The surface that this binder covers on its target, a DUF1499 domain-containing protein from Bacillaceae, is made of loops, short stretches of strand and one side of a helix. One loop presents a lysine, a tryptophan and a leucine in a row, while the helix offers valine, lysine, arginine and tyrosine.

The target's sequence is: MNDKKSLEACPSSPNCVSSQSAGEKHNISPISYNSSSDHAYETILKVLNNMSGTKVVEEAKDYIRAECKSKWLKVVSDLEFLIDESKKIIDVRAASRVGYTDLGVNRKRIEYIRQKFIQKV

The starting design is a 65-residue minibinder with three helices: NPMTTEEEEAAILAEMDEMELEIEIDLARNGLIRMIREGSSSEDILTVANALVKLQTRLAELRAQ

Computed backbone of the complex, before any changes:
Amino acid sequence: MNDKKSLEACPSSPNCVSSQSAGEKHNISPISYNSSSDHAYETILKVLNNMSGTKVVEEAKDYIRAECKSKWLKVVSDLEFLIDESKKIIDVRAASRVGYTDLGVNRKRIEYIRQKFIQKV
Amino acid sequence: NPMTTEEEEAAILAEMDEMELEIEIDLARNGLIRMIREGSSSEDILTVANALVKLQTRLAELRAQ
């Protein structure tokens, strides 16, 4: 039996997106894959490690958390990735802690990661 | 030899691709609008405005290649 953690729900603030949120304001598609879950996991790590200002801060079974910090602004966003092997998806969440990051930036950040993930073998 | 702050910034800019630059430009632009509305100091606003110029300049360089 797989011991999975769900991603935290988005608060009402506009600076959070999650693939597990039901509301259109916060919802975003998960990342689909058709490789092994181990390969998907390693690929997410490669994408995050190649992003400027991004630091992986937690690596657990089927779960990765990273922090994005702007070099020029005092804005920190949290990125979370939760692999669901049965569905062959990576559930995602991106949320800003403080600052003036709006919902559009975190959505762009997840879309960037999706594009880089798809491009990697 | 440890890099200076300026050398670190230049290295970060050189490694960013077009989409990463666009994300940081959006952050800086949204940040400037908020800072002006909230009455931040001219010095703080200028610091972020200068960063925006550097980011936009780097993006233009990438697109010209």

Every structure and every effect on binding here is computed, so treat each as a plausible guess that no experiment has checked. Each round makes one or more swaps in the parent, meaning the best design so far.

Is binding to the target diminished in the G31Y variant? No, it is predicted to be enhanced. Gly31, in the binder's second helix, only grazes the target's Leu73 and Tyr100. Tyrosine rests against both and against the target's Val75, and binder Ala28 now meets Leu73 too. A side chain probably helps by reaching surface that glycine leaves uncovered. G31Y is carried forward.

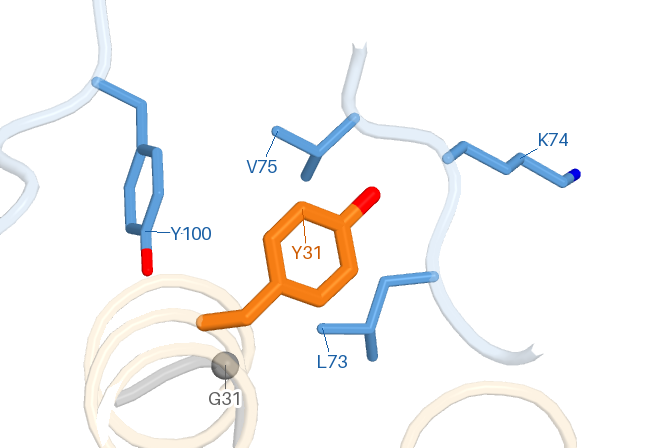
G31Y is shown with the old residue in gray, the new one in orange, and target Leu73, Lys74, Val75 and Tyr100 in blue. In every panel, a dashed line is a polar contact in that particular model; the description keeps to bonds found in a majority of the models.

I'm curious what you think: does E9R+L13E leave the target bound more firmly than the parent does? No, far less firmly, by prediction. Both positions, in the binder's first helix, still touch target Trp72, but the hydrogen bond from Glu9 is gone. Binder Met16 and Glu24 also lose that tryptophan, and Ala28 loses target Leu73. A charge in place of leucine may suit the large ring poorly, though this round alone cannot separate the swaps.

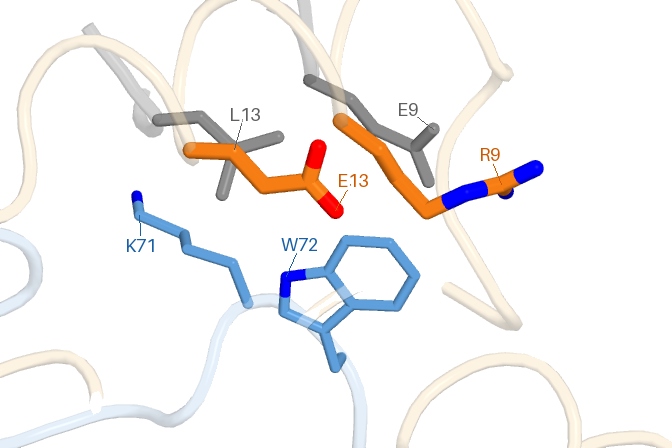
E9R+L13E is shown beside target Lys71 and Trp72.

Is E20K likely to make the binder stickier toward the target? No, it is expected to be much less sticky. Glu20, in the binder's second helix, hydrogen-bonds to the backbone of target Ser52 and lies against target Tyr112. Lysine keeps only the tyrosine contact, and binder Asp17 and Asn30 lose their respective hydrogen bonds to target Tyr112 and the backbone of Asp102. The site seems to want a hydrogen-bond acceptor, which a charged lysine side chain cannot be.

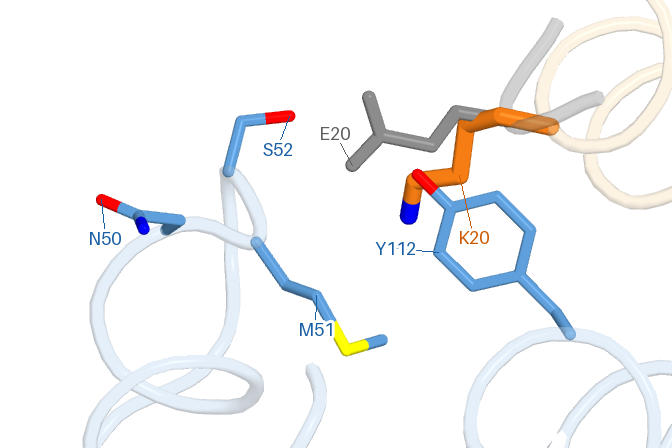
E20K appears with target Met51, Ser52 and Tyr112.

How is the thermodynamic favourability of binding affected by E9R alone? It is essentially unaffected in the prediction, so the parent stays. Arginine trades the hydrogen bond to target Trp72 for one to the backbone of neighbouring Lys71, and leans on both residues. Since this swap is tolerated, the earlier large loss points to L13E, either by itself or in combination with it.

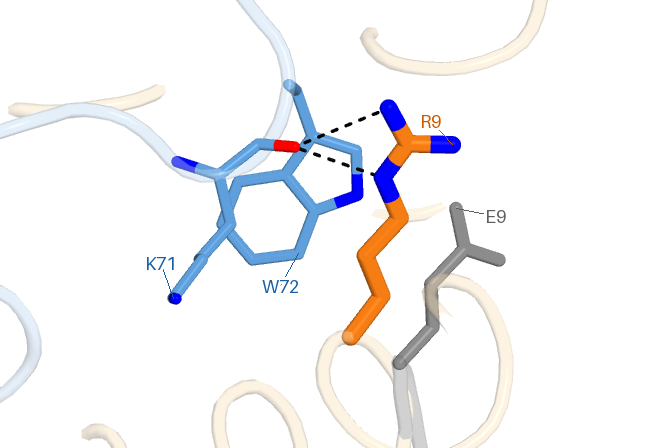
E9R is drawn next to target Lys71 and Trp72.

Is binding diminished in the M19F+E24D variant? No, modelled binding is enhanced. Both swaps lie in the binder's second helix. Met19 touches only target Tyr112, whereas phenylalanine also lies along the target's Lys108 and Arg109. Asp24 keeps glutamate's hydrogen bond to target Ser70 and its contact with Trp72, and adds hydrogen bonds to the backbone of Lys71, Trp72 and Leu73. The shorter acid apparently fits where the loop's backbone NH groups can surround its charge.

Nearby, binder Glu20 gains a hydrogen bond to target Ser52 and contact with Lys71, and binder Met16 shifts from Trp72 to Lys71. The binder's Glu8 loses a salt bridge to Lys71, and its Glu9 loses the hydrogen bond to Trp72. Both swaps join the parent, though this round cannot divide the credit.

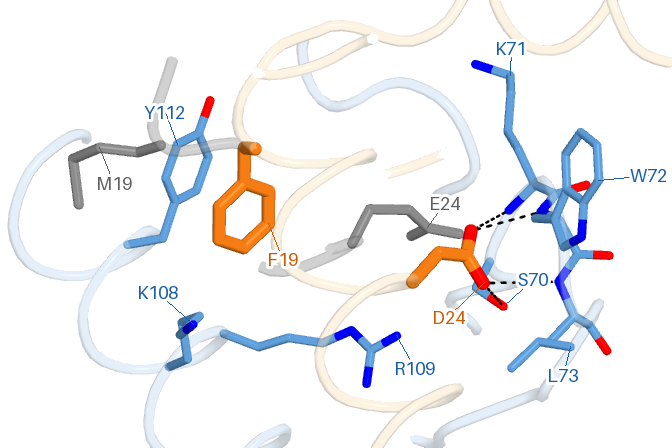
M19F+E24D is shown with target Ser70, Lys71, Trp72, Leu73, Lys108, Arg109 and Tyr112.

I would appreciate your insight here: does L27Y hold the target more firmly than the parent does? No, about as firmly, according to the prediction. Leu27, in the binder's second helix, sits against target Val75, Thr101 and Val105. Tyrosine keeps both valines, touches target Ser70 and hydrogen-bonds to target Ser77 and Arg109, while binder Ile23 loses Arg109. The new bonds may merely repay the lost contacts and the cost of taking a hydroxyl out of water. Leucine stays.

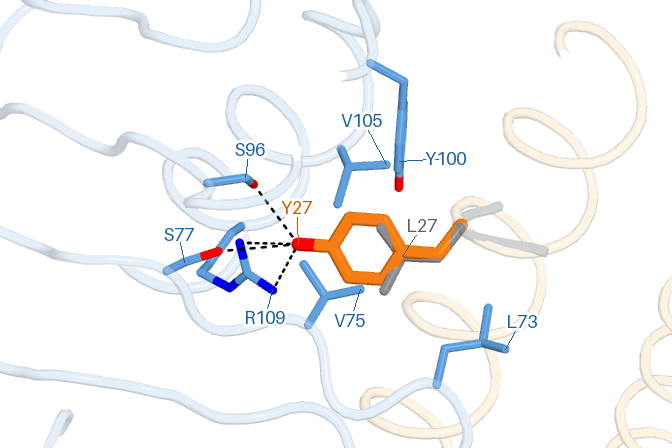
L27Y sits among target Val75, Ser77, Val105 and Arg109.

Is E9K likely to make the binder stickier? No, its predicted grip is unchanged, and the swap is not kept. Lysine lies against target Trp72 just as glutamate does, while binder Met16 regains that ring and binder Tyr31 loses target Tyr100. With glutamate, arginine and lysine faring alike, the sign of the charge here seems to matter little.

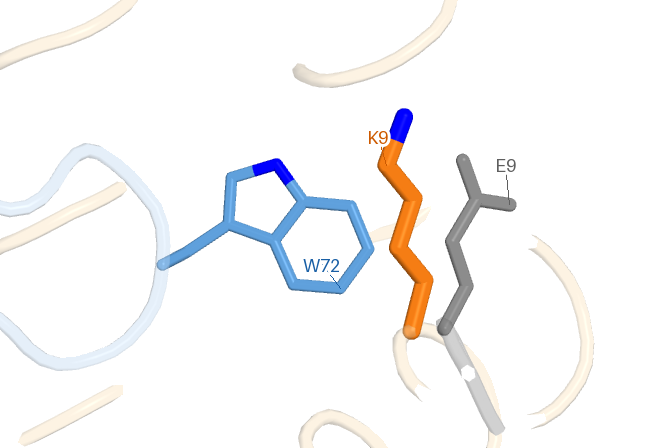
E9K is pictured with target Trp72.

How does V48M affect the thermodynamic favourability of binding? It goes up, as computed. Val48, in the binder's third helix, has no consistent contact with the target. Methionine reaches target Leu73, and binder Tyr31 settles against that leucine as well. The longer, flexible, nonpolar chain plausibly spans a gap that valine cannot. V48M enters the parent.

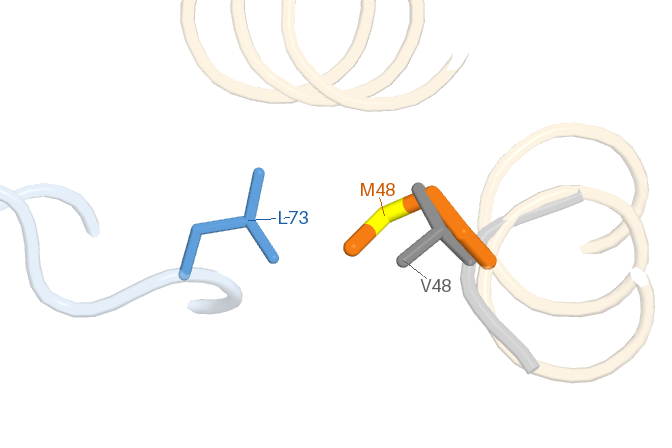
V48M is shown beside target Leu73.

Is binding diminished in the D24Q variant? Yes, it is predicted to be greatly diminished. Glutamine still hydrogen-bonds to target Ser70, but gives up aspartate's bonds to the loop backbone and its snug fit against Ser70 and Trp72. Binder Glu20 loses its bond to target Ser52 and binder Phe19 loses target Arg109, and new links from binder Glu15 to target Lys71 and from binder Asp17 to Ser52 do not compensate. A longer, neutral side chain seems a poor match for this loop.

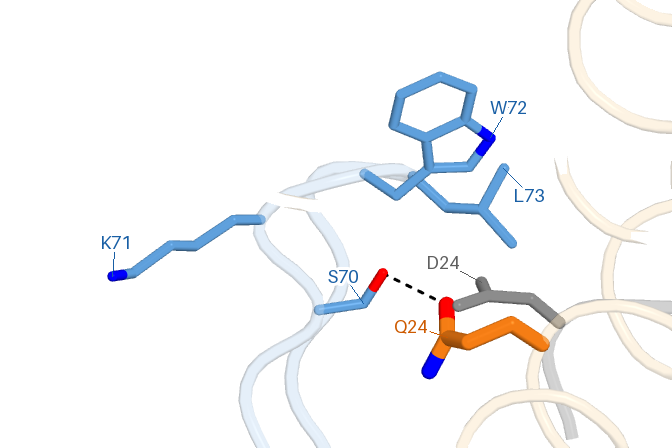
D24Q appears with target Ser70, Lys71, Trp72 and Leu73.

Would you say that A51V leaves the target bound more firmly? No, just as firmly in the model, so alanine remains. At this position in the binder's third helix, either side chain touches target Trp72. Binder Met16 also picks up the ring, without evident benefit.

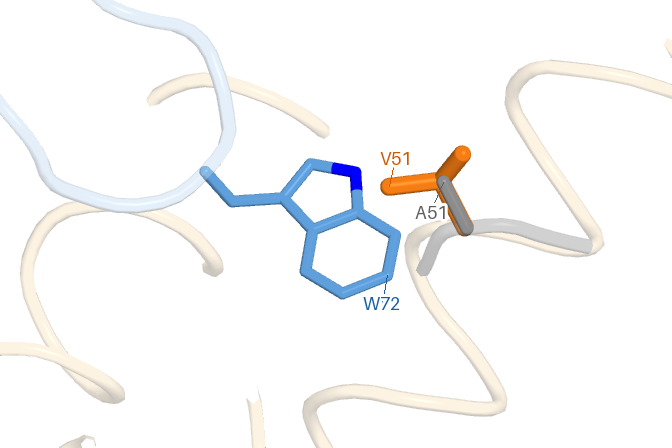
A51V is drawn against target Trp72.

Is A51L likely to make the binder stickier? No, it is expected to be less sticky. Leucine keeps target Trp72 and adds Leu73, but binder Leu55 loses the tryptophan, and binder Ile12 and Glu20 lose their close fit with target Lys71. There appears to be room for alanine or valine, while leucine may push other contacts apart.

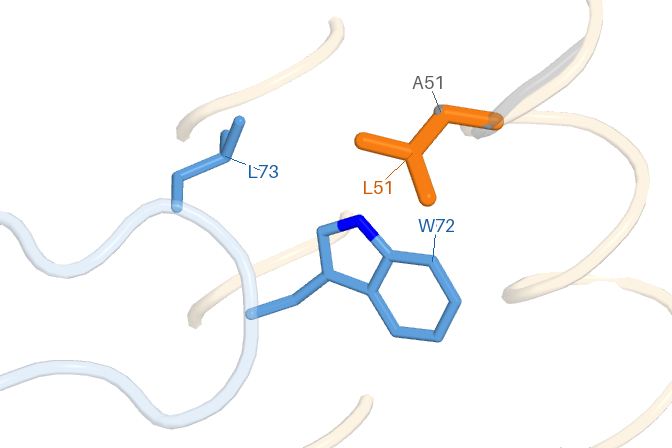
A51L is seen with target Trp72 and Leu73.

What does F19M do to the thermodynamic favourability of binding? It goes down in the prediction. Restoring methionine keeps target Tyr112 but gives up Lys108 and Arg109. This reversal isolates one half of the earlier pair: with binder Asp24 present, phenylalanine makes its own contribution, probably by laying its ring along the hydrocarbon stems of those basic residues. Phe19 stays.

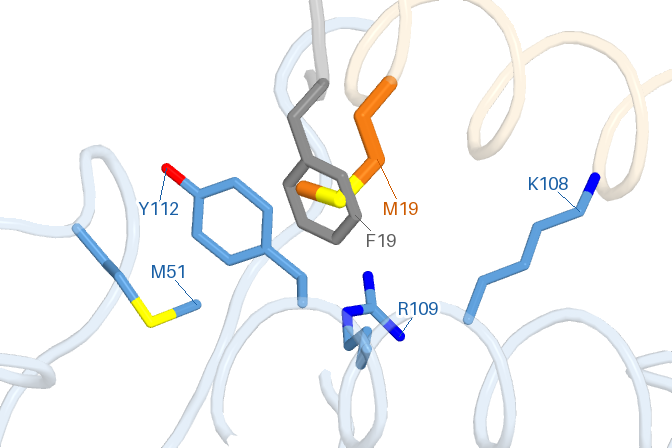
F19M is shown with target Met51, Lys108, Arg109 and Tyr112.

Is binding diminished in the Y31N variant? No, computed binding is undiminished. In this parent, binder Tyr31 touches target Leu73, while asparagine touches target Tyr100 instead. The earlier gain over glycine may therefore not require a ring, or binder Met48 may now cover Leu73 well enough. With nothing gained, tyrosine is retained.

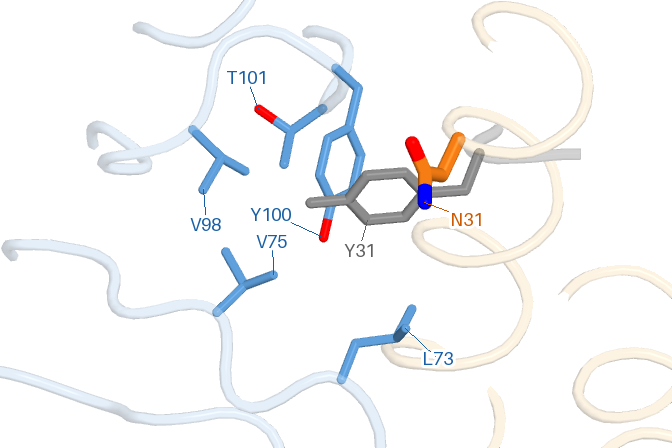
Y31N appears among target Leu73, Val75, Val98 and Tyr100.

I wonder how you would judge E20L: is the target bound more firmly? No, less firmly, the prediction says. Binder Glu20 has a hydrogen bond to target Ser52 and a salt bridge with target Lys71. Leucine can form neither and scarcely reaches the serine, although binder Glu15 takes up a salt bridge with the lysine. As with E20K, removing the acid seems to be the cost.

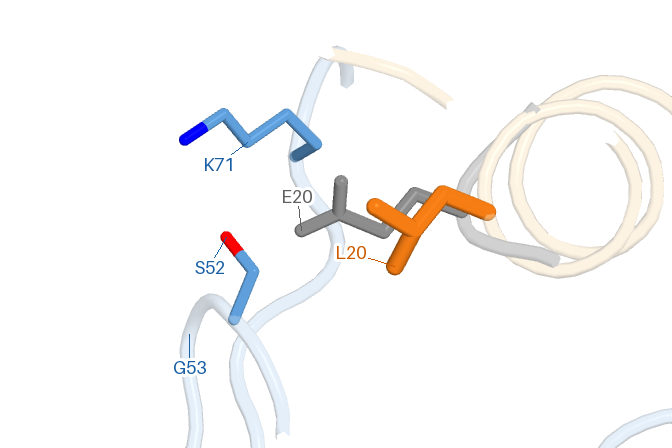
E20L is drawn near target Ser52, Gly53 and Lys71.

Is I12L+D24N likely to make the binder stickier? No, it is predicted to be far less sticky. In the binder's first helix, Leu12 touches target Lys71 and Trp72 as isoleucine does. Binder Asn24, however, keeps only the hydrogen bond to target Ser70, and binder Glu20 loses its salt bridge with Lys71. I12L cannot be cleared, but the resemblance to D24Q implicates D24N. Since asparagine is about the size of aspartate, the loop probably needs the carboxylate itself.

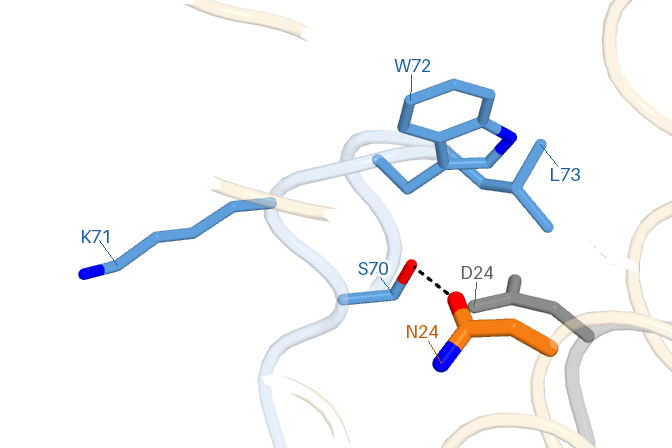
D24N is shown beside target Ser70, Lys71, Trp72 and Leu73.

How is the thermodynamic favourability of binding affected by F19L+E22L? It drops sharply in the model, and the binder adopts a different pose. In the binder's second helix, Leu19 meets target Val105 and Lys108, losing phenylalanine's contacts with Arg109 and Tyr112. Binder Glu22 only brushes target Lys108, whereas Leu22 rests on target Leu103. Losing the ring and adding a greasy patch may favor another placement, but neither swap can be blamed alone.

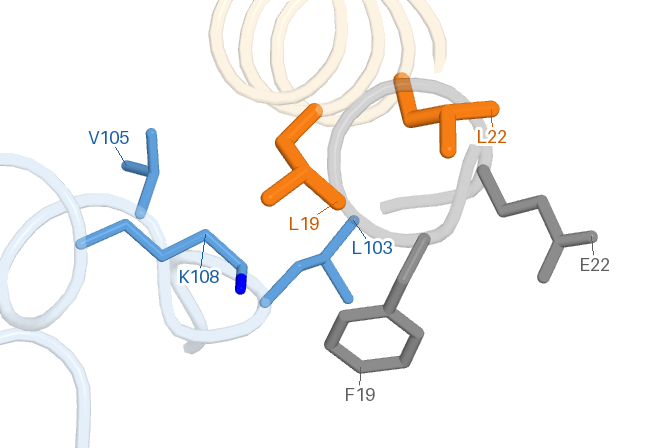
F19L+E22L is shown with target Leu103, Val105 and Lys108, with the old binder laid onto the new pose.

The best design overall carries M19F+E24D+G31Y+V48M. It is predicted to bind far better than the starting design, and its interface is modelled with confidence.

Its sequence is: NPMTTEEEEAAILAEMDEFELEIDIDLARNYLIRMIREGSSSEDILTMANALVKLQTRLAELRAQ

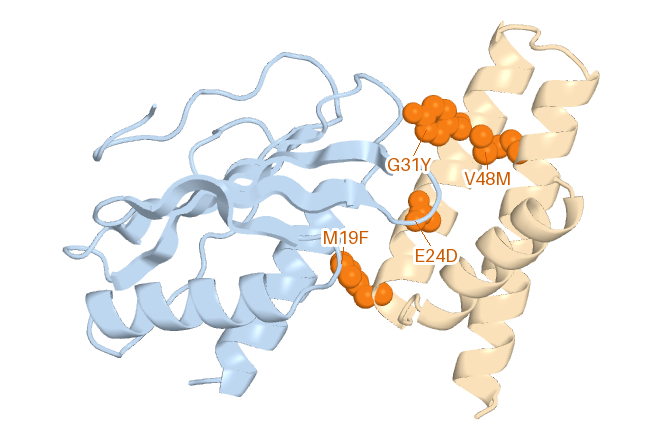
The whole final complex has the target in pale blue, the binder in pale orange, and the side chains that differ from the start as orange spheres.

So what does this target want from a binder? The predictions favor two acids on the binder's second helix: Asp24, bonded to target Ser70 and the backbone from Lys71 to Leu73, and Glu20, engaging target Ser52 and Lys71. They also favor an aromatic ring at binder position 19, against target Lys108, Arg109 and Tyr112. Around target Trp72 and Leu73 they prefer nonpolar cover, with a long side chain such as methionine at binder position 48, a small one at 51 and probably leucine at 13.

Binder position 31 does better with tyrosine than glycine, though asparagine also serves once Met48 is present, and position 9 accepts either charge. The predictions argue against a neutral amide at 24, lysine or leucine at 20, giving up the ring at 19, leucine's bulk at 51 and, less certainly, an acid at 13.